Mutating a minibinder against a bacterial Rrf2 family transcriptional regulator

Target, the Rrf2 family regulator: MLSRASKYAILSTLFLAQHSSEERKISVKEIAESIDVPSPFLAKLFQQLVRGKIISSTKGPHGGFYLSEKNKMKNVLDIIENIDGLNKINSCFMGLNECDSTNPCPVHFIVEPFKNNILGKFRDKTIMEFAKEISDKGRLLTLKDISPSFEEPHE

Starting binder: GLSREERIDRRFGRPIFYVVFGDLLRSNPSRLTPRFARALWRAFWNGDEAARREAERLARELARQ

Predicted structure:
């Protein structure tokens, strides 16, 4: 459902929210290394994100990427709209083209509230608020915050 | 081992998952189990077809209750 381009754009913009400032602008190379994304792919996304006013850049030897005050007021849904538009994300969550509230598939009313929760979190929080919550939740979250019956085979 | 995309998803996707679903998991465990929430998230975040089928299966089970 979410494209790889949108995923990487979200991750890199949140990285800038956590680590950049007017005094510490960050190169595409550093971001690409930090989030493990191919640098040429990310460089192209950043041109699009700058054009869409999601992120900002400064040229020159002390240049790089950062978030302006206007950029900080954007949300994750603005990032997705800039990269992919909203048509796919607004369609049926299960990928059924004809499924909507007037012609629902069997699971529509079960799934739609959770889709709306995802989109609501992406719309109703600024990039800066979202980045702060990631920092706070990432530091505090443990396996005990998930139901004890929840199991994953993982490393 | 994990693929590069799987490592990215665990390292960076997991914190985002908890911002999105953390409150619902704690407040609605009978309607949104961790397994169901993770299947919905993987279908959304990764475009994972197996996860989408799992989410549909779990949603159909809920619809029968």
């Amino acid at each position: 459902m979410l494209s790889r381009a949108s995923k990487y754009a979200i991750l890199s913009t949140l990285f800038l929210a956590q680590h950049s400032s007017e005094e510490r602008k960050i190169s595409v190379k550093e971001i690409a290394e930090s989030i493990d994304v191919p640098s040429p792919f990310l460089a192209k996304l950043f041109q699009q994100l700058v054009r869409g006013k999601i992120i900002s850049s400064t040229k020159g030897p002390h240049g790089g990427f950062y978030l302006s005050e206007k950029n900080k007021m954007k949300n994750v849904l603005d990032i997705i709209e800039n990269i992919d538009g909203l048509n796919k994300i607004n369609s049926c969550f299960m990928g059924l083209n004809e499924c909507d509230s007037t012609n629902p598939c069997p699971v529509h009313f079960i799934v739609e509230p959770f889709k709306n929760n995802i989109l609501g979190k992406f719309r109703d929080k600024t990039i800066m608020e979202f980045a702060k919550e990631i920092s706070d939740k990432g530091r505090l979250l443990t396996l005990k915050d998930i139901s004890p019956s929840f199991e994953e085979p993982h490393e | 081992g994990l693929s590069r995309e799987e490592r990215i998803d665990r390292r960076f996707g997991r914190p985002i998952f908890y911002v999105v679903f953390g409150d619902l998991l704690r407040s609605n465990p009978s309607r949104l189990t961790p397994r169901f929430a993770r299947a919905l998230w993987r279908a959304f975040w990764n475009g994972d077809e197996a996860a989408r089928r799992e989410a549909e299966r779990l949603a159909r089970e809920l619809a029968r209750q």

All structures here are computed models, and the changes in binding are predictions that no experiment has checked.

1. Q: Binder Thr33, in helix 2, has no stable contact with the target. What does Thr33Val do? A: Predicted affinity rises, and the mutation is kept. Val33 rests against target Phe114, probably because a methyl suits that nonpolar ring better than threonine's hydroxyl.

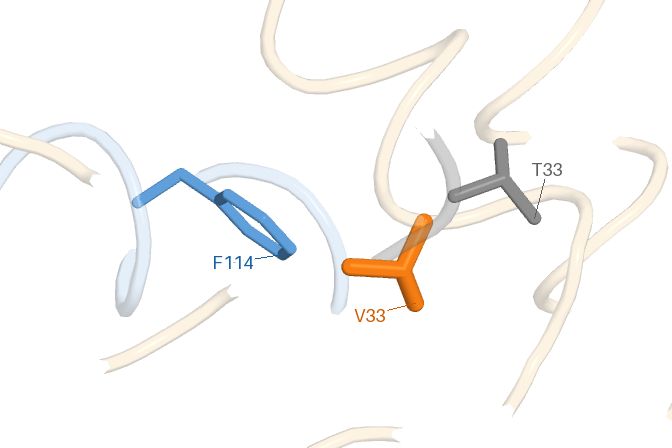
Thr33Val beside target Phe114, with the old side chain gray, the new one orange and the target blue. These views use one predicted model apiece and draw its polar contacts as dashes; the description keeps to bonds found in a majority of the models.

2. Q: Binder Arg4, in helix 1, lies against target Pro38. How does Arg4Val fare? A: It ranks about level with the best design so far and is dropped. Val4 touches target Asp36 instead, apparently an even trade along this loop.

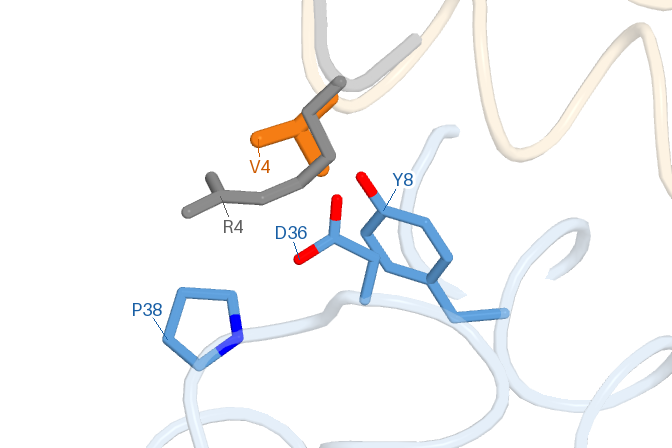
Arg4Val with target Tyr8, Asp36 and Pro38.

3. Q: Binder Arg38 (helix 2) has no lasting target partner, while Leu62 (helix 3) meets target Ile110. What about Arg38Asn with Leu62Tyr? A: Predicted affinity hardly changes, so neither stays. Asn38 touches target Phe150 and hydrogen-bonds to its backbone, and Tyr62 still meets Ile110. Binder Phe36 and Arg60 lose target Ile110 and Val107, respectively, perhaps offsetting the additions.

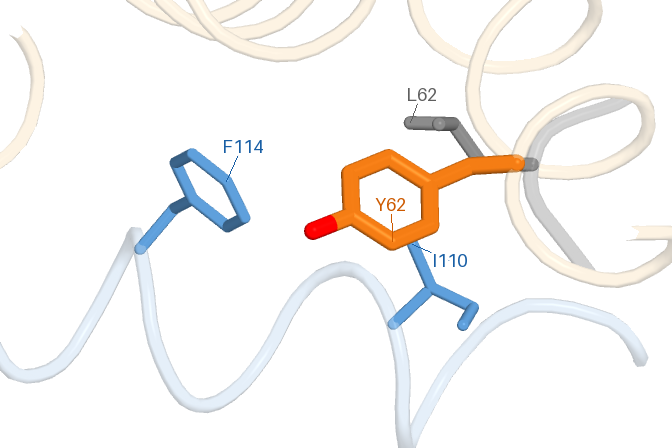
Leu62Tyr with target Ile110 and Phe114.

4. Q: In helix 1, binder Ile8 contacts target Tyr8 and Asp36, and binder Arg14 grazes target Glu151. What follows from Ile8Leu with Arg14Pro? A: The design ranks about the same and is set aside. Neither new residue holds a target contact, suggesting that the old contacts contribute little.

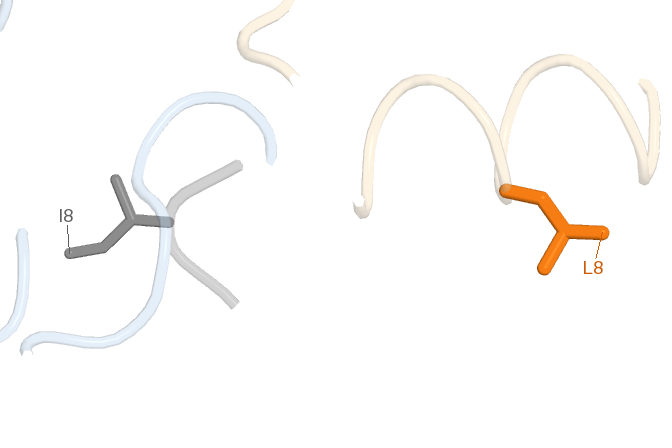
Ile8Leu, with the old binder overlaid on the new pose and no target residue near enough to draw.

5. Q: Binder Glu6 (helix 1) has no regular target contact, and Trp41 (helix 2) sits against target Ile118 and Phe122. What do Glu6His and Trp41Val do? A: Predicted affinity falls sharply, and both are discarded. Neither new residue engages the target. Valine is probably too short to replace tryptophan's broad ring, though the mutations are not tested separately.

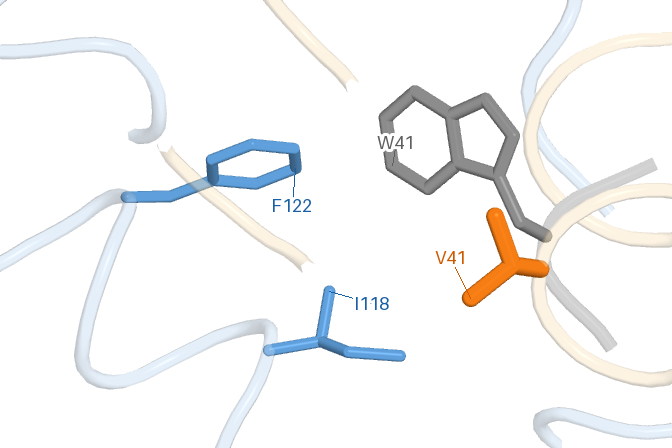
Trp41Val with target Ile118 and Phe122.

6. Q: Binder Ala37, in helix 2, nestles against target Phe114. What happens with Ala37Gly? A: The modelled interaction gets much weaker, so alanine stays. Gly37 only brushes the ring. Removing the methyl likely leaves a gap, and glycine's flexibility may also loosen the helix.

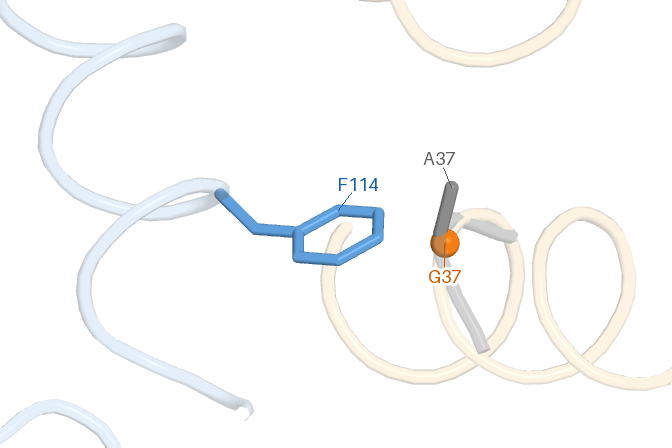
Ala37Gly with target Phe114.

7. Q: Binder Ile8 still meets target Tyr8 and Asp36, and binder Arg14 skims target Glu151. How does Ile8Leu do alongside Arg14Gly? A: The pair is computed to be roughly neutral and is not adopted. Again neither replacement has a stable target contact. Since both proline and glycine are tolerated, the Arg14 side chain seems dispensable.

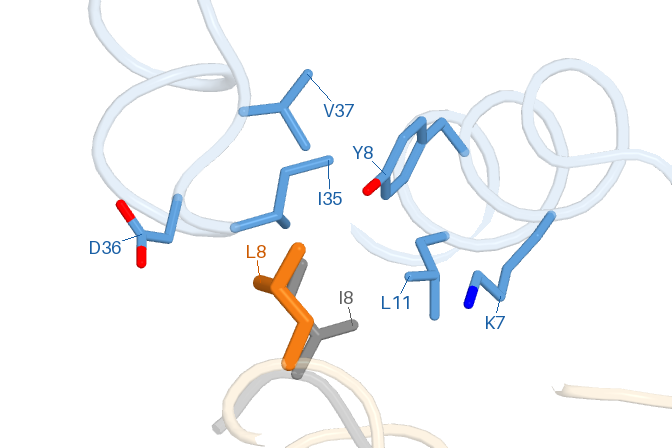
Ile8Leu with target residues including Tyr8, Ile35 and Asp36.

8. Q: Binder Phe44, in helix 2, sits among target Met1, Leu2, Ile89, Phe93, Ile118 and Phe122, and shares a backbone hydrogen bond with Leu2. What does Phe44Ile do? A: It ranks lower and is rejected. Ile44 retains the bond and the Leu2 and Phe93 contacts but loses the others. The smaller, branched side chain probably underfills this hydrophobic pocket.

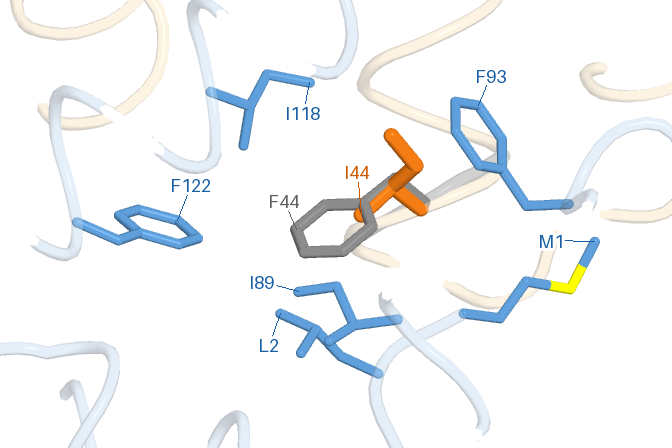
Phe44Ile with target Met1, Leu2, Ile89, Phe93, Ile118 and Phe122.

9. Q: Binder Ile8 leans on target Tyr8 and Asp36, while Asn28, in a binder loop, has no consistent target partner. What comes of Ile8Arg with Asn28Ile? A: Predicted affinity is higher, and both join Val33 in the best design so far. Arg8 hydrogen-bonds to target Tyr8 and the Asp36 backbone, while Ile28 finds no partner. Arginine's long reach and hydrogen-bond donors are a plausible cause, but its effect is not isolated.

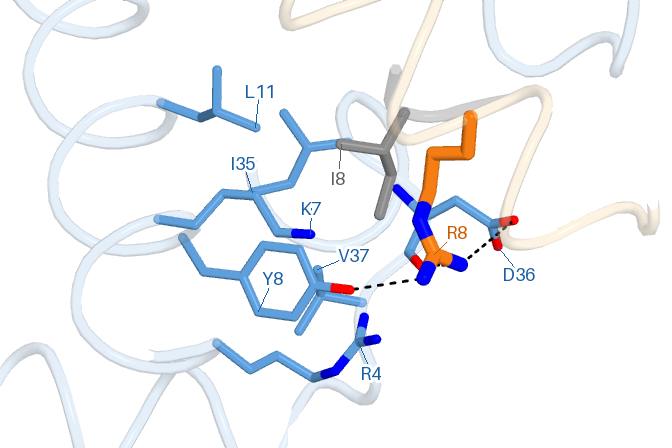
Ile8Arg with target residues including Lys7, Tyr8 and Asp36.

10. Q: Binder Arg11, in helix 1, rests on target Asp145. How does Arg11Trp compare? A: It is computed to be unfavorable, so arginine stays. Trp11 meets target His19, the binder shifts, and its Arg8 loses the hydrogen bonds to target Tyr8 and Asp36. Accommodating the bulky ring may pull helix 1 from those partners.

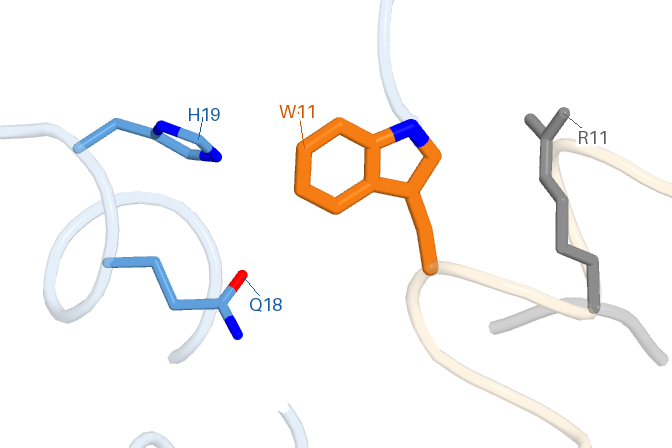
Arg11Trp with target Gln18 and His19, the old binder overlaid on the new pose.

11. Q: Binder Phe12 (helix 1) touches target Leu11, Ile35 and Leu141, and binder Asn46 (helix 2) just reaches target Lys7. What about Phe12Tyr with Asn46Phe? A: The design ranks far lower, and neither is kept. Tyr12 holds Leu11 and Ile35 but loses Leu141, while Phe46 only grazes Lys7. A hydroxyl may be costly among these nonpolar neighbors, though either mutation could be responsible.

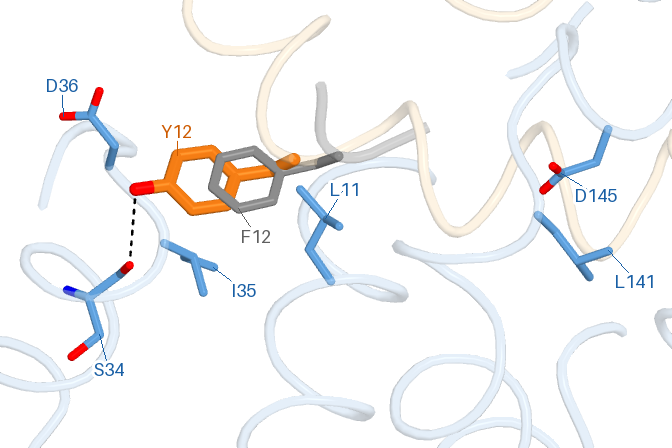
Phe12Tyr with target residues including Leu11, Ile35 and Leu141.

12. Q: Binder Val20 (helix 1) contacts target Ile118 and Lys121, and its backbone hydrogen-bonds to target Asn117. Binder Glu56 (helix 3) touches target Leu96. What do Val20Asn and Glu56Tyr do? A: Predicted affinity is much lower, and both are dropped. Tyr56 spans target Met94, Leu96 and Val107, but Asn20 scarcely reaches Asn117 and the binder moves. Putting a polar amide at a hydrophobic contact may outweigh the tyrosine's added packing, although the effects cannot be separated.

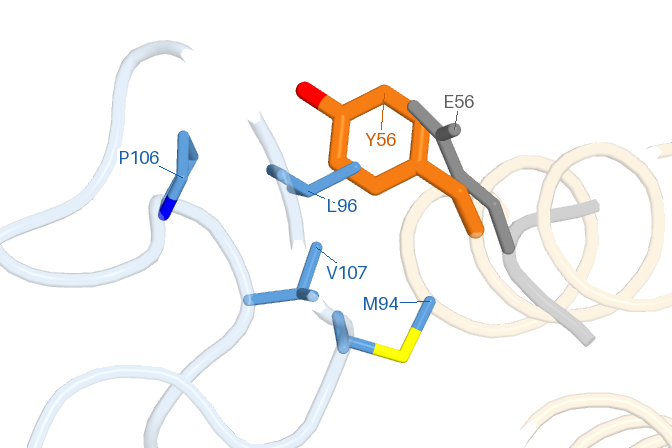
Glu56Tyr with target Met94, Leu96, Pro106 and Val107.

13. Q: Binder Arg11 touches target Asp145, and binder Ala63 (helix 3) sits against target Pro106 and Ile110. How does Arg11Phe with Ala63Phe fare? A: The modelled interaction gets far weaker, and the pair is discarded. Phe11 has no settled contact, while Phe63 meets target Val107 and Ile110. Binder Trp41 also loses target Ile118, so either new ring may disturb the wider fit.

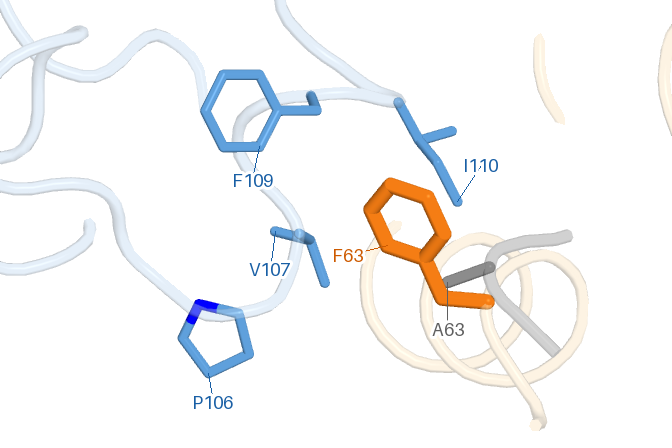
Ala63Phe with target Pro106, Val107, Phe109 and Ile110.

14. Q: Binder Pro15 (helix 1) meets target Ile134, and binder Trp45 (helix 2) lies against target Leu2, Lys7, Ile10 and Leu11. What follows from Pro15Arg with Trp45Phe? A: The pair is computed to be strongly unfavorable and is rejected. The binder cannot be placed reliably, so contacts cannot explain the result or single out either mutation.

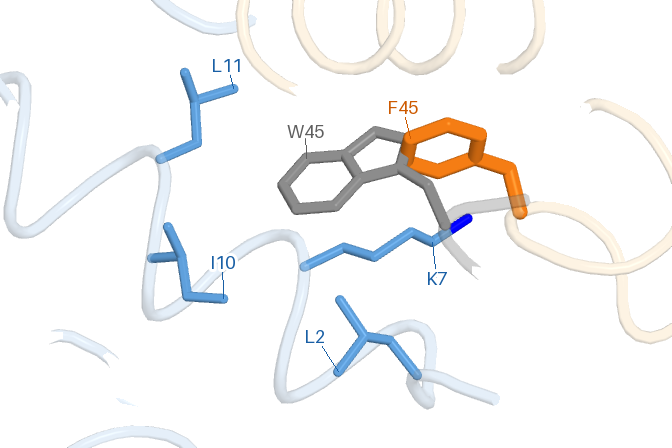
Trp45Phe with target Leu2, Lys7, Ile10 and Leu11.

15. Q: Binder Asp9 (helix 1) forms a salt bridge with target Lys7, and binder Pro34 (helix 2) has no stable target contact. What do Asp9Tyr and Pro34Tyr do? A: The modelled interaction gets stronger, and both are carried forward. Tyr9 gives up the bridge without finding a new partner, but Tyr34 lies against target Leu143 and Phe150 and hydrogen-bonds to target Glu152. Its ring and hydroxyl plausibly suit this mixed nonpolar and acidic patch, though neither mutation is tried alone.

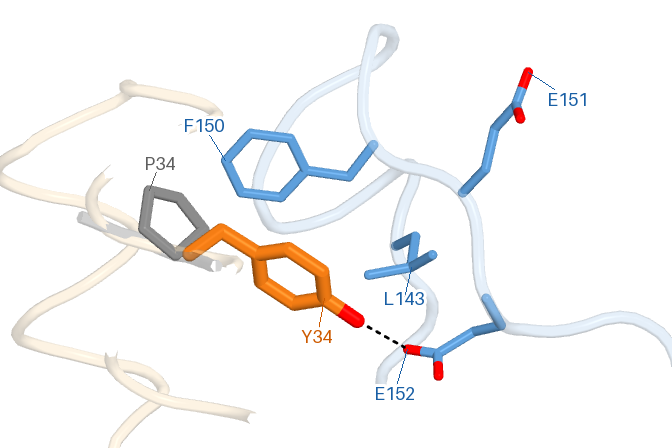
Pro34Tyr with target Leu143, Phe150, Glu151 and Glu152.

16. Q: Binder Arg31 (helix 2) touches target Phe150, and binder Arg52 (helix 3) rests on target Met94 and hydrogen-bonds to its backbone. What about Arg31Met with Arg52Tyr? A: Predicted affinity is about unchanged, so both arginines stay. Met31 adds target Leu143, while Tyr52 touches Met94 without the hydrogen bond. The gain and loss may cancel.

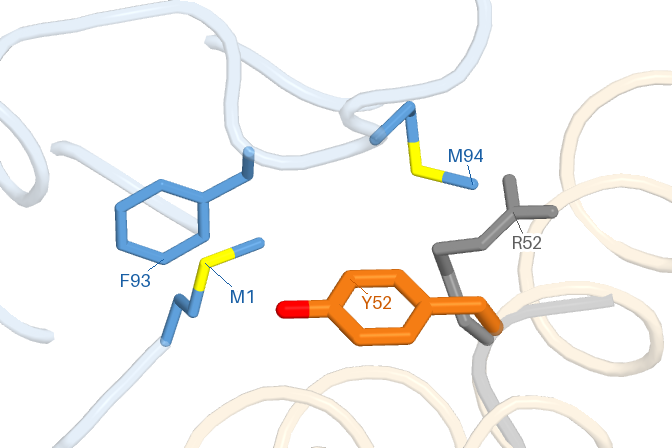
Arg52Tyr with target Met1, Phe93 and Met94.

The best overall is design 15, which carries Ile8Arg, Asp9Tyr, Asn28Ile, Thr33Val and Pro34Tyr. Its predicted affinity is far higher than the starting binder's, and its interface is modelled with confidence.

Final binder: GLSREERRYRRFGRPIFYVVFGDLLRSIPSRLVYRFARALWRAFWNGDEAARREAERLARELARQ

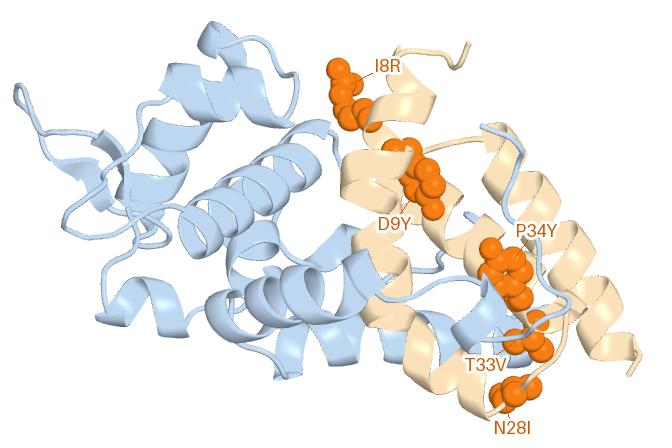
The final complex, with the target pale blue, the binder pale orange and the mutated side chains as orange spheres.

The predictions favor a closely fitted hydrophobic face on binder helix 2. It needs small nonpolar residues at 33 and 37 against target Phe114, and phenylalanine at 44 in the pocket around target Phe93 and Phe122. Paired mutations also suggest keeping the large aromatics at binder positions 12, 41 and 45, along with Pro15 and Val20.

Around that core, the higher-ranking designs have arginine at binder position 8, bonding to target Tyr8 and Asp36, and tyrosine at 34, reaching target Phe150 and Glu152, though each arrives with a second mutation. The predictions argue against glycine at binder position 37, smaller side chains at 44 and probably 41, a bulky aromatic at 11, and possibly added polar groups at 12 or 20.